# An antibody Fv against a sigma-70 region 4 protein

The target is the RNA polymerase sigma-70 region 4 domain-containing protein from Acidaminobacter.

Target sequence: METENKLQTPEALESRIQVLLDRQLFDDTESNLIRLRYGIGIEQPLPPSEIARVMKIKAKVLEALVDQVDRKIFNHLKNEL

Starting Fv, numbered sequentially along each chain: VH: QVQLTESGPGLVAPSQSLSITCTVSGFSLNSHFLHWVRQPPGKGLEWLVVISDEDTKVYNSALKSRLSISKDNSKSQVFLKMNSLQTDDTAMYYCARDKGFKYWGQGTTLTVSS VL: DIELTQSPATLSVTPGDSVSLSCRASQSVLNFLHWYQQKSHESPRLLIKYASESVSGIPSRFSGSGSGTDFTLSINSVETEDFGMYFCQQSLVFWYTFGGGTKLEIK

In silico complex, binder last:
Amino acid sequence: METENKLQTPEALESRIQVLLDRQLFDDTESNLIRLRYGIGIEQPLPPSEIARVMKIKAKVLEALVDQVDRKIFNHLKNEL
Amino acid sequence: QVQLTESGPGLVAPSQSLSITCTVSGFSLNSHFLHWVRQPPGKGLEWLVVISDEDTKVYNSALKSRLSISKDNSKSQVFLKMNSLQTDDTAMYYCARDKGFKYWGQGTTLTVSS
Amino acid sequence: DIELTQSPATLSVTPGDSVSLSCRASQSVLNFLHWYQQKSHESPRLLIKYASESVSGIPSRFSGSGSGTDFTLSINSVETEDFGMYFCQQSLVFWYTFGGGTKLEIK
Repeated sequence: METENKLQTPEALESRIQVLLDRQLFDDTESNLIRLRYGIGIEQPLPPSEIARVMKIKAKVLEALVDQVDRKIFNHLKNEL
Repeated sequence: QVQLTESGPGLVAPSQSLSITCTVSGFSLNSHFLHWVRQPPGKGLEWLVVISDEDTKVYNSALKSRLSISKDNSKSQVFLKMNSLQTDDTAMYYCARDKGFKYWGQGTTLTVSS
Repeated sequence: DIELTQSPATLSVTPGDSVSLSCRASQSVLNFLHWYQQKSHESPRLLIKYASESVSGIPSRFSGSGSGTDFTLSINSVETEDFGMYFCQQSLVFWYTFGGGTKLEIK
């Protein structure tokens, strides 16, 4: 099976991630991270250091969580890739 | 320790196919993404393809018709195949891990020449 | 595809100078922008991830800034080992792209 990336703009990516959030594929912590990282429902996305501060977690914990979230998003969007 | 090692045929004639292998150690392909990136002599980097931890594949759109990627988790290997080679496919071919590529192989040179 | 345009193509400096390298994206990549250094006959080396985040083992004279479409890699007090190629790379839209590179060379 062939996968083609159809997410050509940040707006298209944001729309697809919002669908994943609405399907409740992420826990509250993951969802919060996704919104901050991808700028969903906020004025602009936050850099990792600001996310760590806002979420009150250590940088190493955030690094692992970011990796986990990014992989889940990538794999769930496989029909758009 | 994380290691990636590319291996391939070195020299291939035009119109033939390339098959190159990235052998990894120090991590599992079940938990990481693997990318192929190439660099023609004296030129910049060109991203080719990624295969995810769950076998989701995304190809460079300009090369998609000629590329395929697969992996064998039990052998810790990722395979790149490229068909219909031309002389401008001559390049160093690298594999790299994850999103911000901290880990790269040393590269393997492919020369396409008659 | 998202195009990344790096400028200048070549930057000639004297060791000790401070410099800035530019990467411009054809559309927003948020902060999903990474910087690499490549010396002759070597694999690329990750310098900065996610626009501005440090990478373990990289000297502190390297820093990154920017968001959206305009990004800058800054090298404070260039050292002789810093000469080489610099590439930016985006990872937002899943078919990652590299900029064309900036060559940093001794004046």

All structures and binding outcomes here are computed predictions, not measurements.

## Target Phe74 and Arg37

Round 1 puts tryptophan in place of heavy-chain Phe33 and light-chain Phe94, tyrosine in place of heavy-chain Thr56, and leucine in place of light-chain Glu53. This binder is predicted to fall far short of the starting design, which remains the reference. The first three original residues surround target Phe74, so crowding is plausible, but no reliable pose emerges to confirm it.

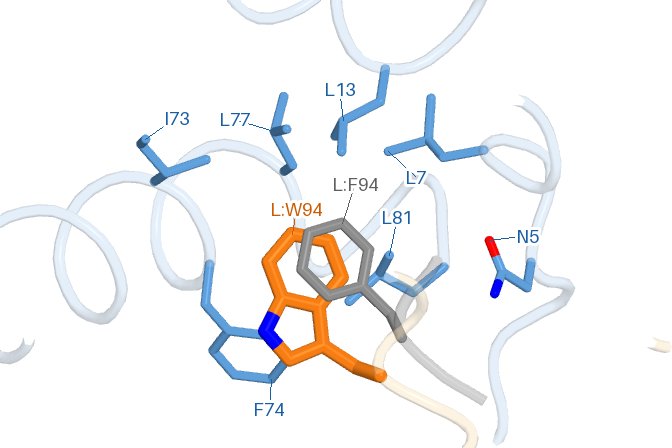
Tryptophan (orange) in place of light-chain Phe94 (gray), with target Leu7, Phe74 and Leu81 (blue). Here and below, any dashes link polar atoms that lie close in one sampled model; only those that persist from model to model count as bonds in the text.

Round 2 tries aspartate and valine in place of heavy-chain Val50 and Thr56, with alanine and threonine in place of light-chain Glu53 and Val93. These changes make predicted binding much worse. The pose is uncertain, though burying a charge where Val50 meets target Phe74 is probably costly.

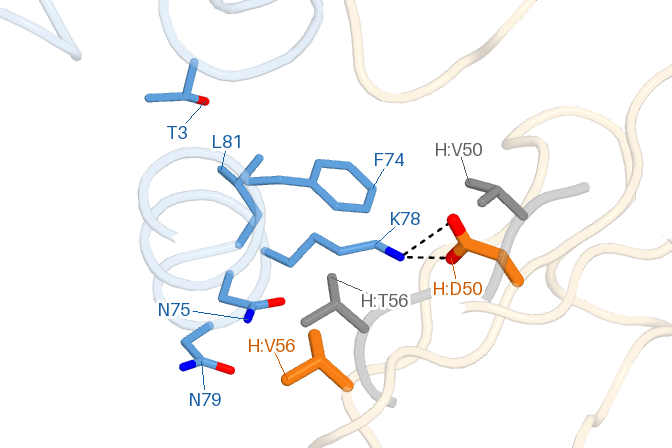
Aspartate and valine in place of heavy-chain Val50 and Thr56, with target Phe74 and Lys78.

With tyrosine and histidine in place of light-chain Phe32 and Lys49 in round 3, modelled association is less favorable than for the reference. The tyrosine adds a hydrogen bond to the target Arg37 backbone, but losing the lysine's salt bridge to target Glu63 may outweigh it.

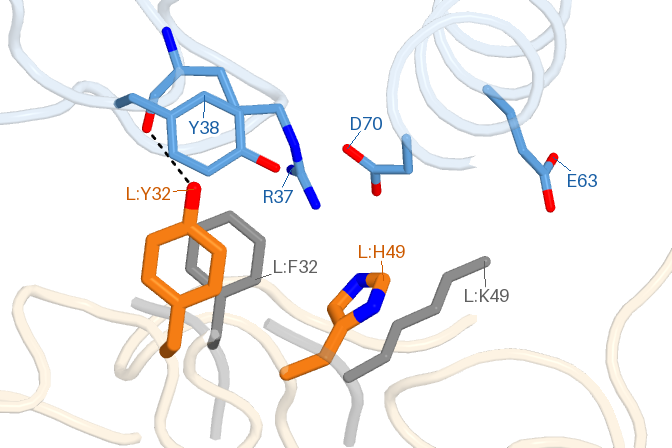
Tyrosine and histidine in place of light-chain Phe32 and Lys49, with target Arg37 and Glu63.

In round 4, proline, phenylalanine, tyrosine and histidine in place of light-chain Phe32, Tyr50, Glu53 and Tyr96 appear to impair predicted binding. The pose shifts, and although the new tyrosine reaches target Ala59 and Lys60, proline surrenders most of the packing on target Arg37 and Tyr38.

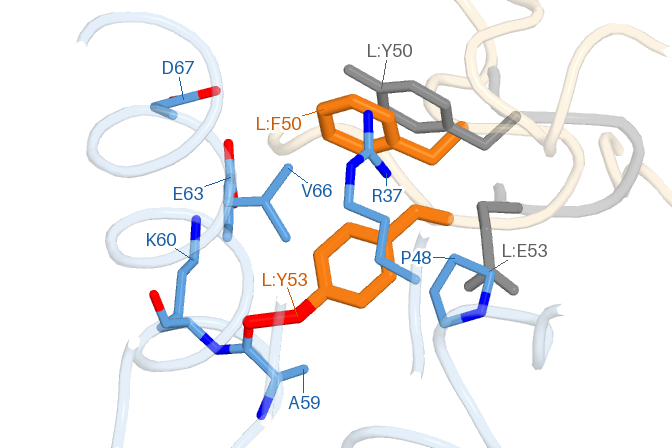
Phenylalanine and tyrosine in place of light-chain Tyr50 and Glu53, with target Pro48 and Ala59.

Round 5 has leucine and histidine in place of heavy-chain Phe33 and Thr56, and arginine in place of light-chain Tyr50. Modelling suggests far poorer binding. Tyr50 rests against target Arg37, which could repel another arginine, but the new structure is too uncertain to tell.

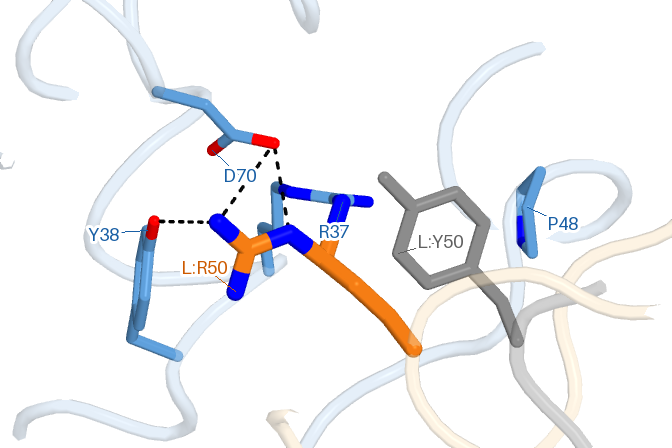
Arginine in place of light-chain Tyr50, with target Arg37 and Pro48.

## The target's Pro45 loop and Pro10 helix

The round 6 binder, with asparagine and tyrosine in place of light-chain Leu30 and Asn31, is predicted to outperform the reference and replaces it. Asn31 only grazes the target, whereas the tyrosine lies along target Pro45, Leu46 and Pro47. Aromatic rings pack well against prolines, which may offset the leucine's lost contact with target Tyr38.

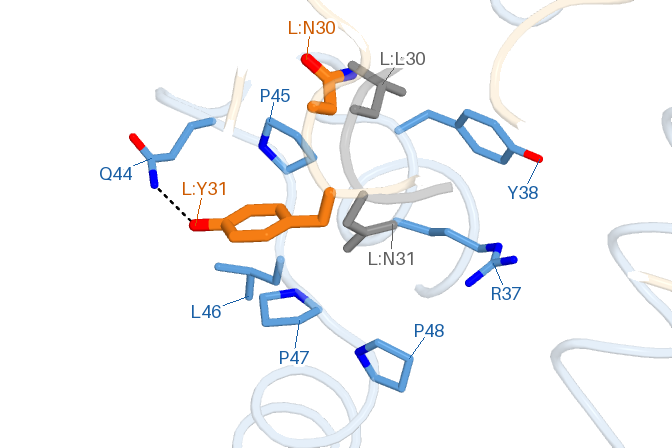
Asparagine and tyrosine in place of light-chain Leu30 and Asn31, with target Pro45 to Pro48.

In round 7, tyrosine in place of heavy-chain Phe33, heavy-chain Lys99 and light-chain Leu92 makes computed binding worse. Hydrogen bonds form to target Glu14 and the target Arg71 backbone, while the lysine's salt bridge to target Asp70 disappears. The new bonds may not repay the cost of stripping water from the hydroxyls.

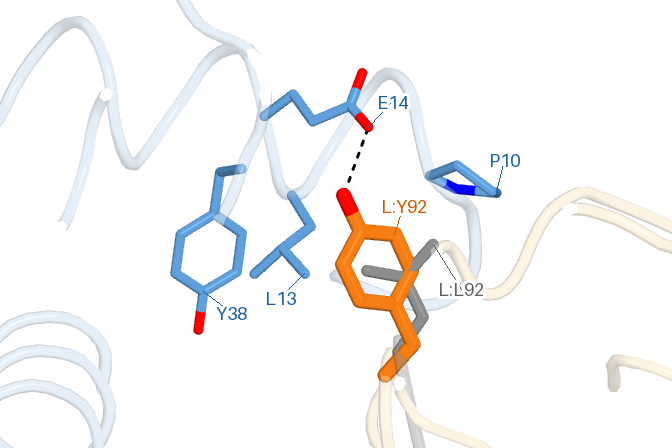
Tyrosine in place of light-chain Leu92, with target Pro10, Glu14 and Tyr38.

With tryptophan in place of light-chain Tyr31 and Leu92 in round 8, predicted association is disfavored relative to the reference. The larger rings find no new partners: the first covers the same loop, and the second loses target Tyr38. Heavy-chain Lys99 also parts from target Asp70.

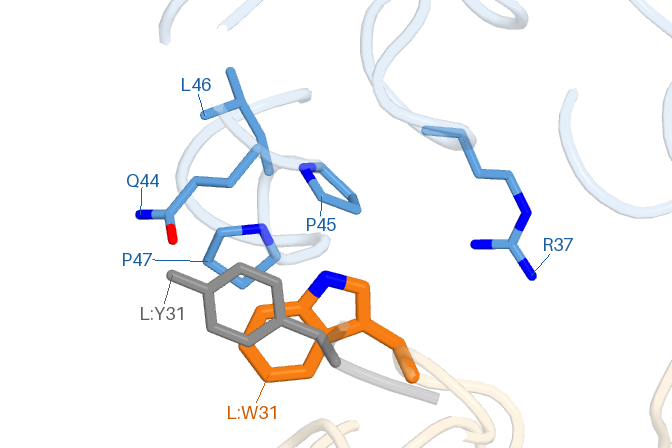
Tryptophan in place of light-chain Tyr31, with target Pro45, Leu46 and Pro47.

## Heavy-chain CDR2 and light-chain CDR3

Round 9 puts valine in place of heavy-chain Thr56, and leucine and isoleucine in place of light-chain Val55 and Trp95. This appears to improve predicted binding, and the design becomes the reference. Valine trades a hydrogen bond to target Asn75 for packing, and its nonpolar surface may better suit target Phe74. Neither new light-chain residue touches the target consistently, though either could contribute indirectly.

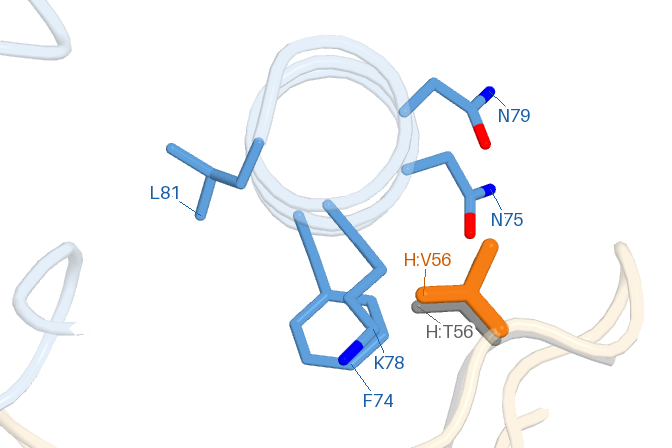
Valine in place of heavy-chain Thr56, with target Phe74, Asn75 and Lys78.

Round 10 combines threonine, alanine and glycine in place of heavy-chain Asn30, Val58 and Lys99 with arginine in place of light-chain Leu92. Modelling suggests essentially unchanged binding, so the reference stays. Arginine pairs with target Glu14 but gives up target Leu13 and Tyr38. Removing the lysine ends both an attraction to target Asp70 and a likely repulsion from target Arg37. These trades may cancel.

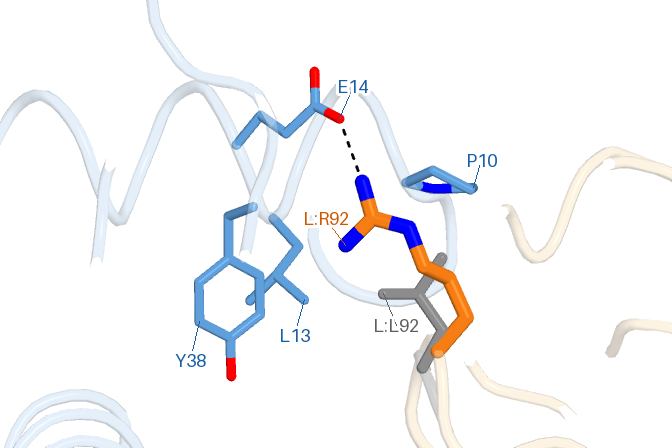
Arginine in place of light-chain Leu92, with target Pro10 and Glu14.

The round 11 binder carries valine in place of heavy-chain Phe33, isoleucine in place of light-chain Phe32, and leucine in place of light-chain Lys49 and Phe94. It is predicted to underperform the reference. Removing the three rings thins contact with target Phe74, Arg37, Tyr38 and Leu7, and the salt bridge to target Glu63 is lost.

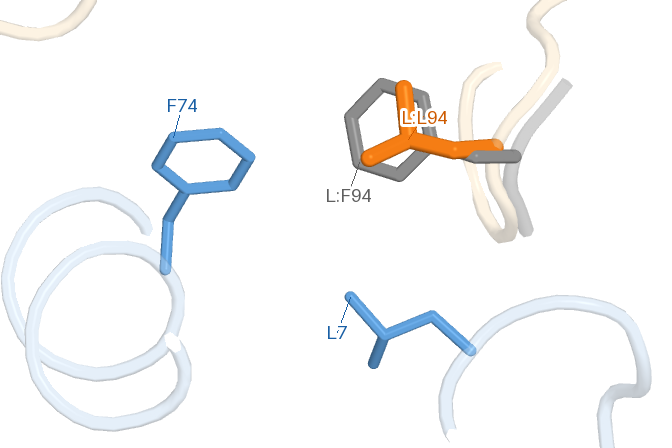
Leucine in place of light-chain Phe94, with target Leu7 and Phe74.

Round 12 has alanine in place of heavy-chain Val58, and valine, arginine and proline in place of light-chain Leu55, Leu92 and Ile95. Computed association is less favorable than for the reference. Arginine again reaches target Glu14 at the expense of packing, and light-chain Tyr50 no longer rests on target Arg37, which may tip the balance.

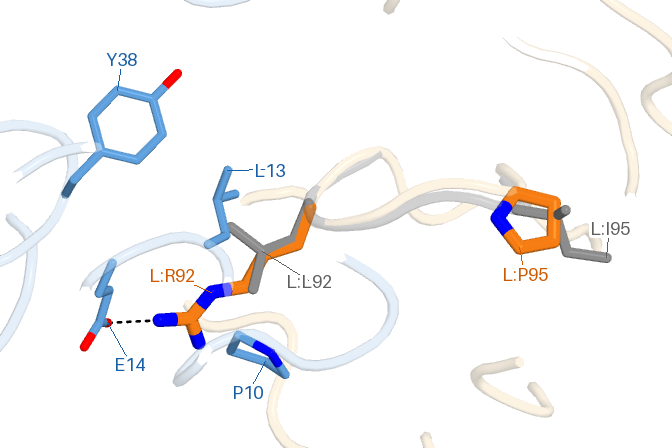
Arginine and proline in place of light-chain Leu92 and Ile95, with target Pro10 and Glu14.

## The light-chain face from target Pro10 to Pro48

In round 13, threonine in place of heavy-chain Ser31, with leucine and phenylalanine in place of light-chain Phe32 and Tyr50, appears to impair predicted binding severely. Threonine, like serine, only brushes target Arg71. The likelier cause lies at target Arg37, which loses both the Phe32 ring and the Tyr50 hydrogen bond.

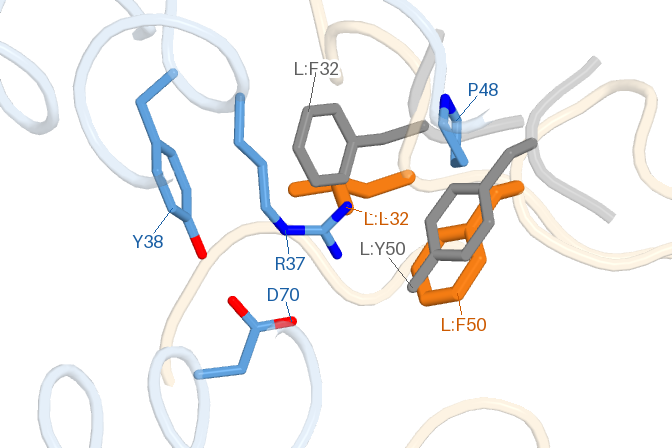
Leucine and phenylalanine in place of light-chain Phe32 and Tyr50, with target Arg37 and Tyr38.

Round 14 tries tyrosine in place of heavy-chain Ser52, with arginine and isoleucine in place of light-chain Ser28 and Phe32. Modelling suggests poorer binding. Arginine forms salt bridges with target Glu11 and Glu14, but isoleucine hardly reaches target Arg37. The pose also shifts, perhaps to accommodate the tyrosine, costing heavy-chain packing on target Phe74 and hydrogen bonds to target Asn75.

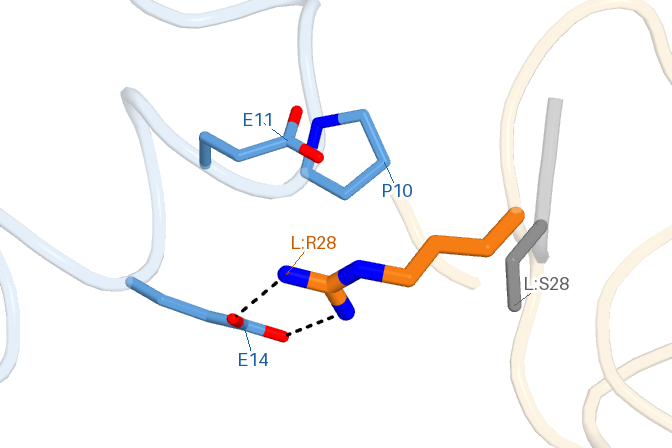
Arginine in place of light-chain Ser28, with target Pro10, Glu11 and Glu14.

The round 15 binder has alanine, glycine and lysine in place of heavy-chain Val58, Lys99 and Phe101, plus alanine in place of light-chain Leu92. It is predicted to outperform the reference and is carried forward. Local contacts do not readily explain this: packing near target Pro10 dwindles, and glycine removes a salt bridge along with a likely repulsion. Elsewhere, light-chain Tyr31 gains hydrogen bonds to the target Arg37 and Leu46 backbone and reaches target Pro48, so smaller side chains may let it settle closer.

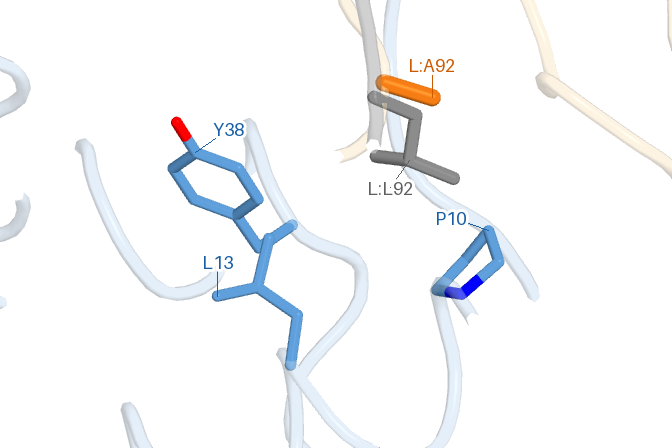
Alanine in place of light-chain Leu92, with target Pro10, Leu13 and Tyr38.

Round 16 puts glycine and tyrosine in place of heavy-chain Glu54 and Ala58, and phenylalanine in place of light-chain Tyr31 and Tyr50. These changes make predicted binding far worse. Without their hydroxyls, the light-chain rings lose their hydrogen bonds to target Arg37 and Leu46. Contact with target Asn75 also fades, and new packing on target Leu81 evidently does not compensate.

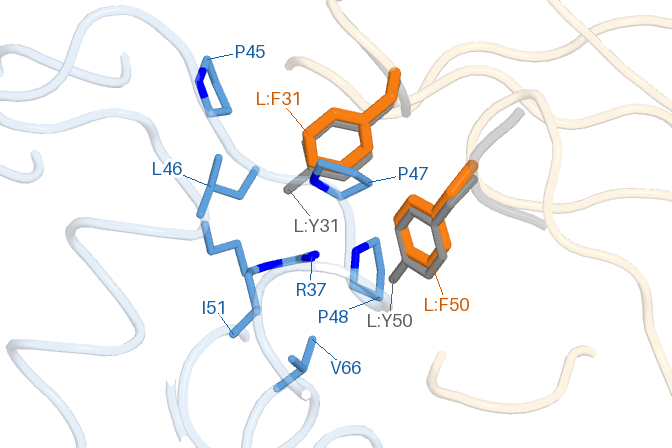
Phenylalanine in place of light-chain Tyr31 and Tyr50, with target Arg37, Leu46 and Pro48.

## The whole interface

The best design comes from round 15, retains the changes of rounds 6 and 9, and is predicted to bind far better than the start.

Final Fv: VH: QVQLTESGPGLVAPSQSLSITCTVSGFSLNSHFLHWVRQPPGKGLEWLVVISDEDVKAYNSALKSRLSISKDNSKSQVFLKMNSLQTDDTAMYYCARDGGKKYWGQGTTLTVSS VL: DIELTQSPATLSVTPGDSVSLSCRASQSVNYFLHWYQQKSHESPRLLIKYASESLSGIPSRFSGSGSGTDFTLSINSVETEDFGMYFCQQSAVFIYTFGGGTKLEIK

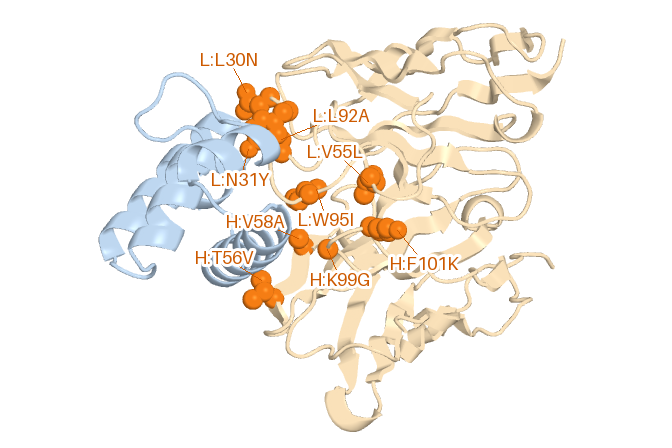
The final complex, with the target pale blue, the binder pale orange and changed side chains as orange spheres.

Every round combines changes, so single-position preferences are inferences. Around target Arg37, Tyr38 and Pro45 to Pro48, the predictions favor three light-chain aromatics: Phe32 for packing, and Tyr31 and Tyr50 for both packing and hydrogen bonds. Nearby, light-chain Lys49 supplies a positive charge for target Glu63, and light-chain Glu53 hydrogen-bonds to target Ser49.

Around target Phe74, they favor a nonpolar enclosure of heavy-chain Phe33, Val50, Val56 and Ala58 with light-chain Phe94, while the small, polar heavy-chain Ser52 and Asp53 hold target Asn75. Heavy-chain position 99 and light-chain position 92 can be very small.

The predictions argue against adding bulk or charge beside target Phe74, removing rings or hydroxyls around target Arg37, and sacrificing either patch for peripheral salt bridges to target Glu14.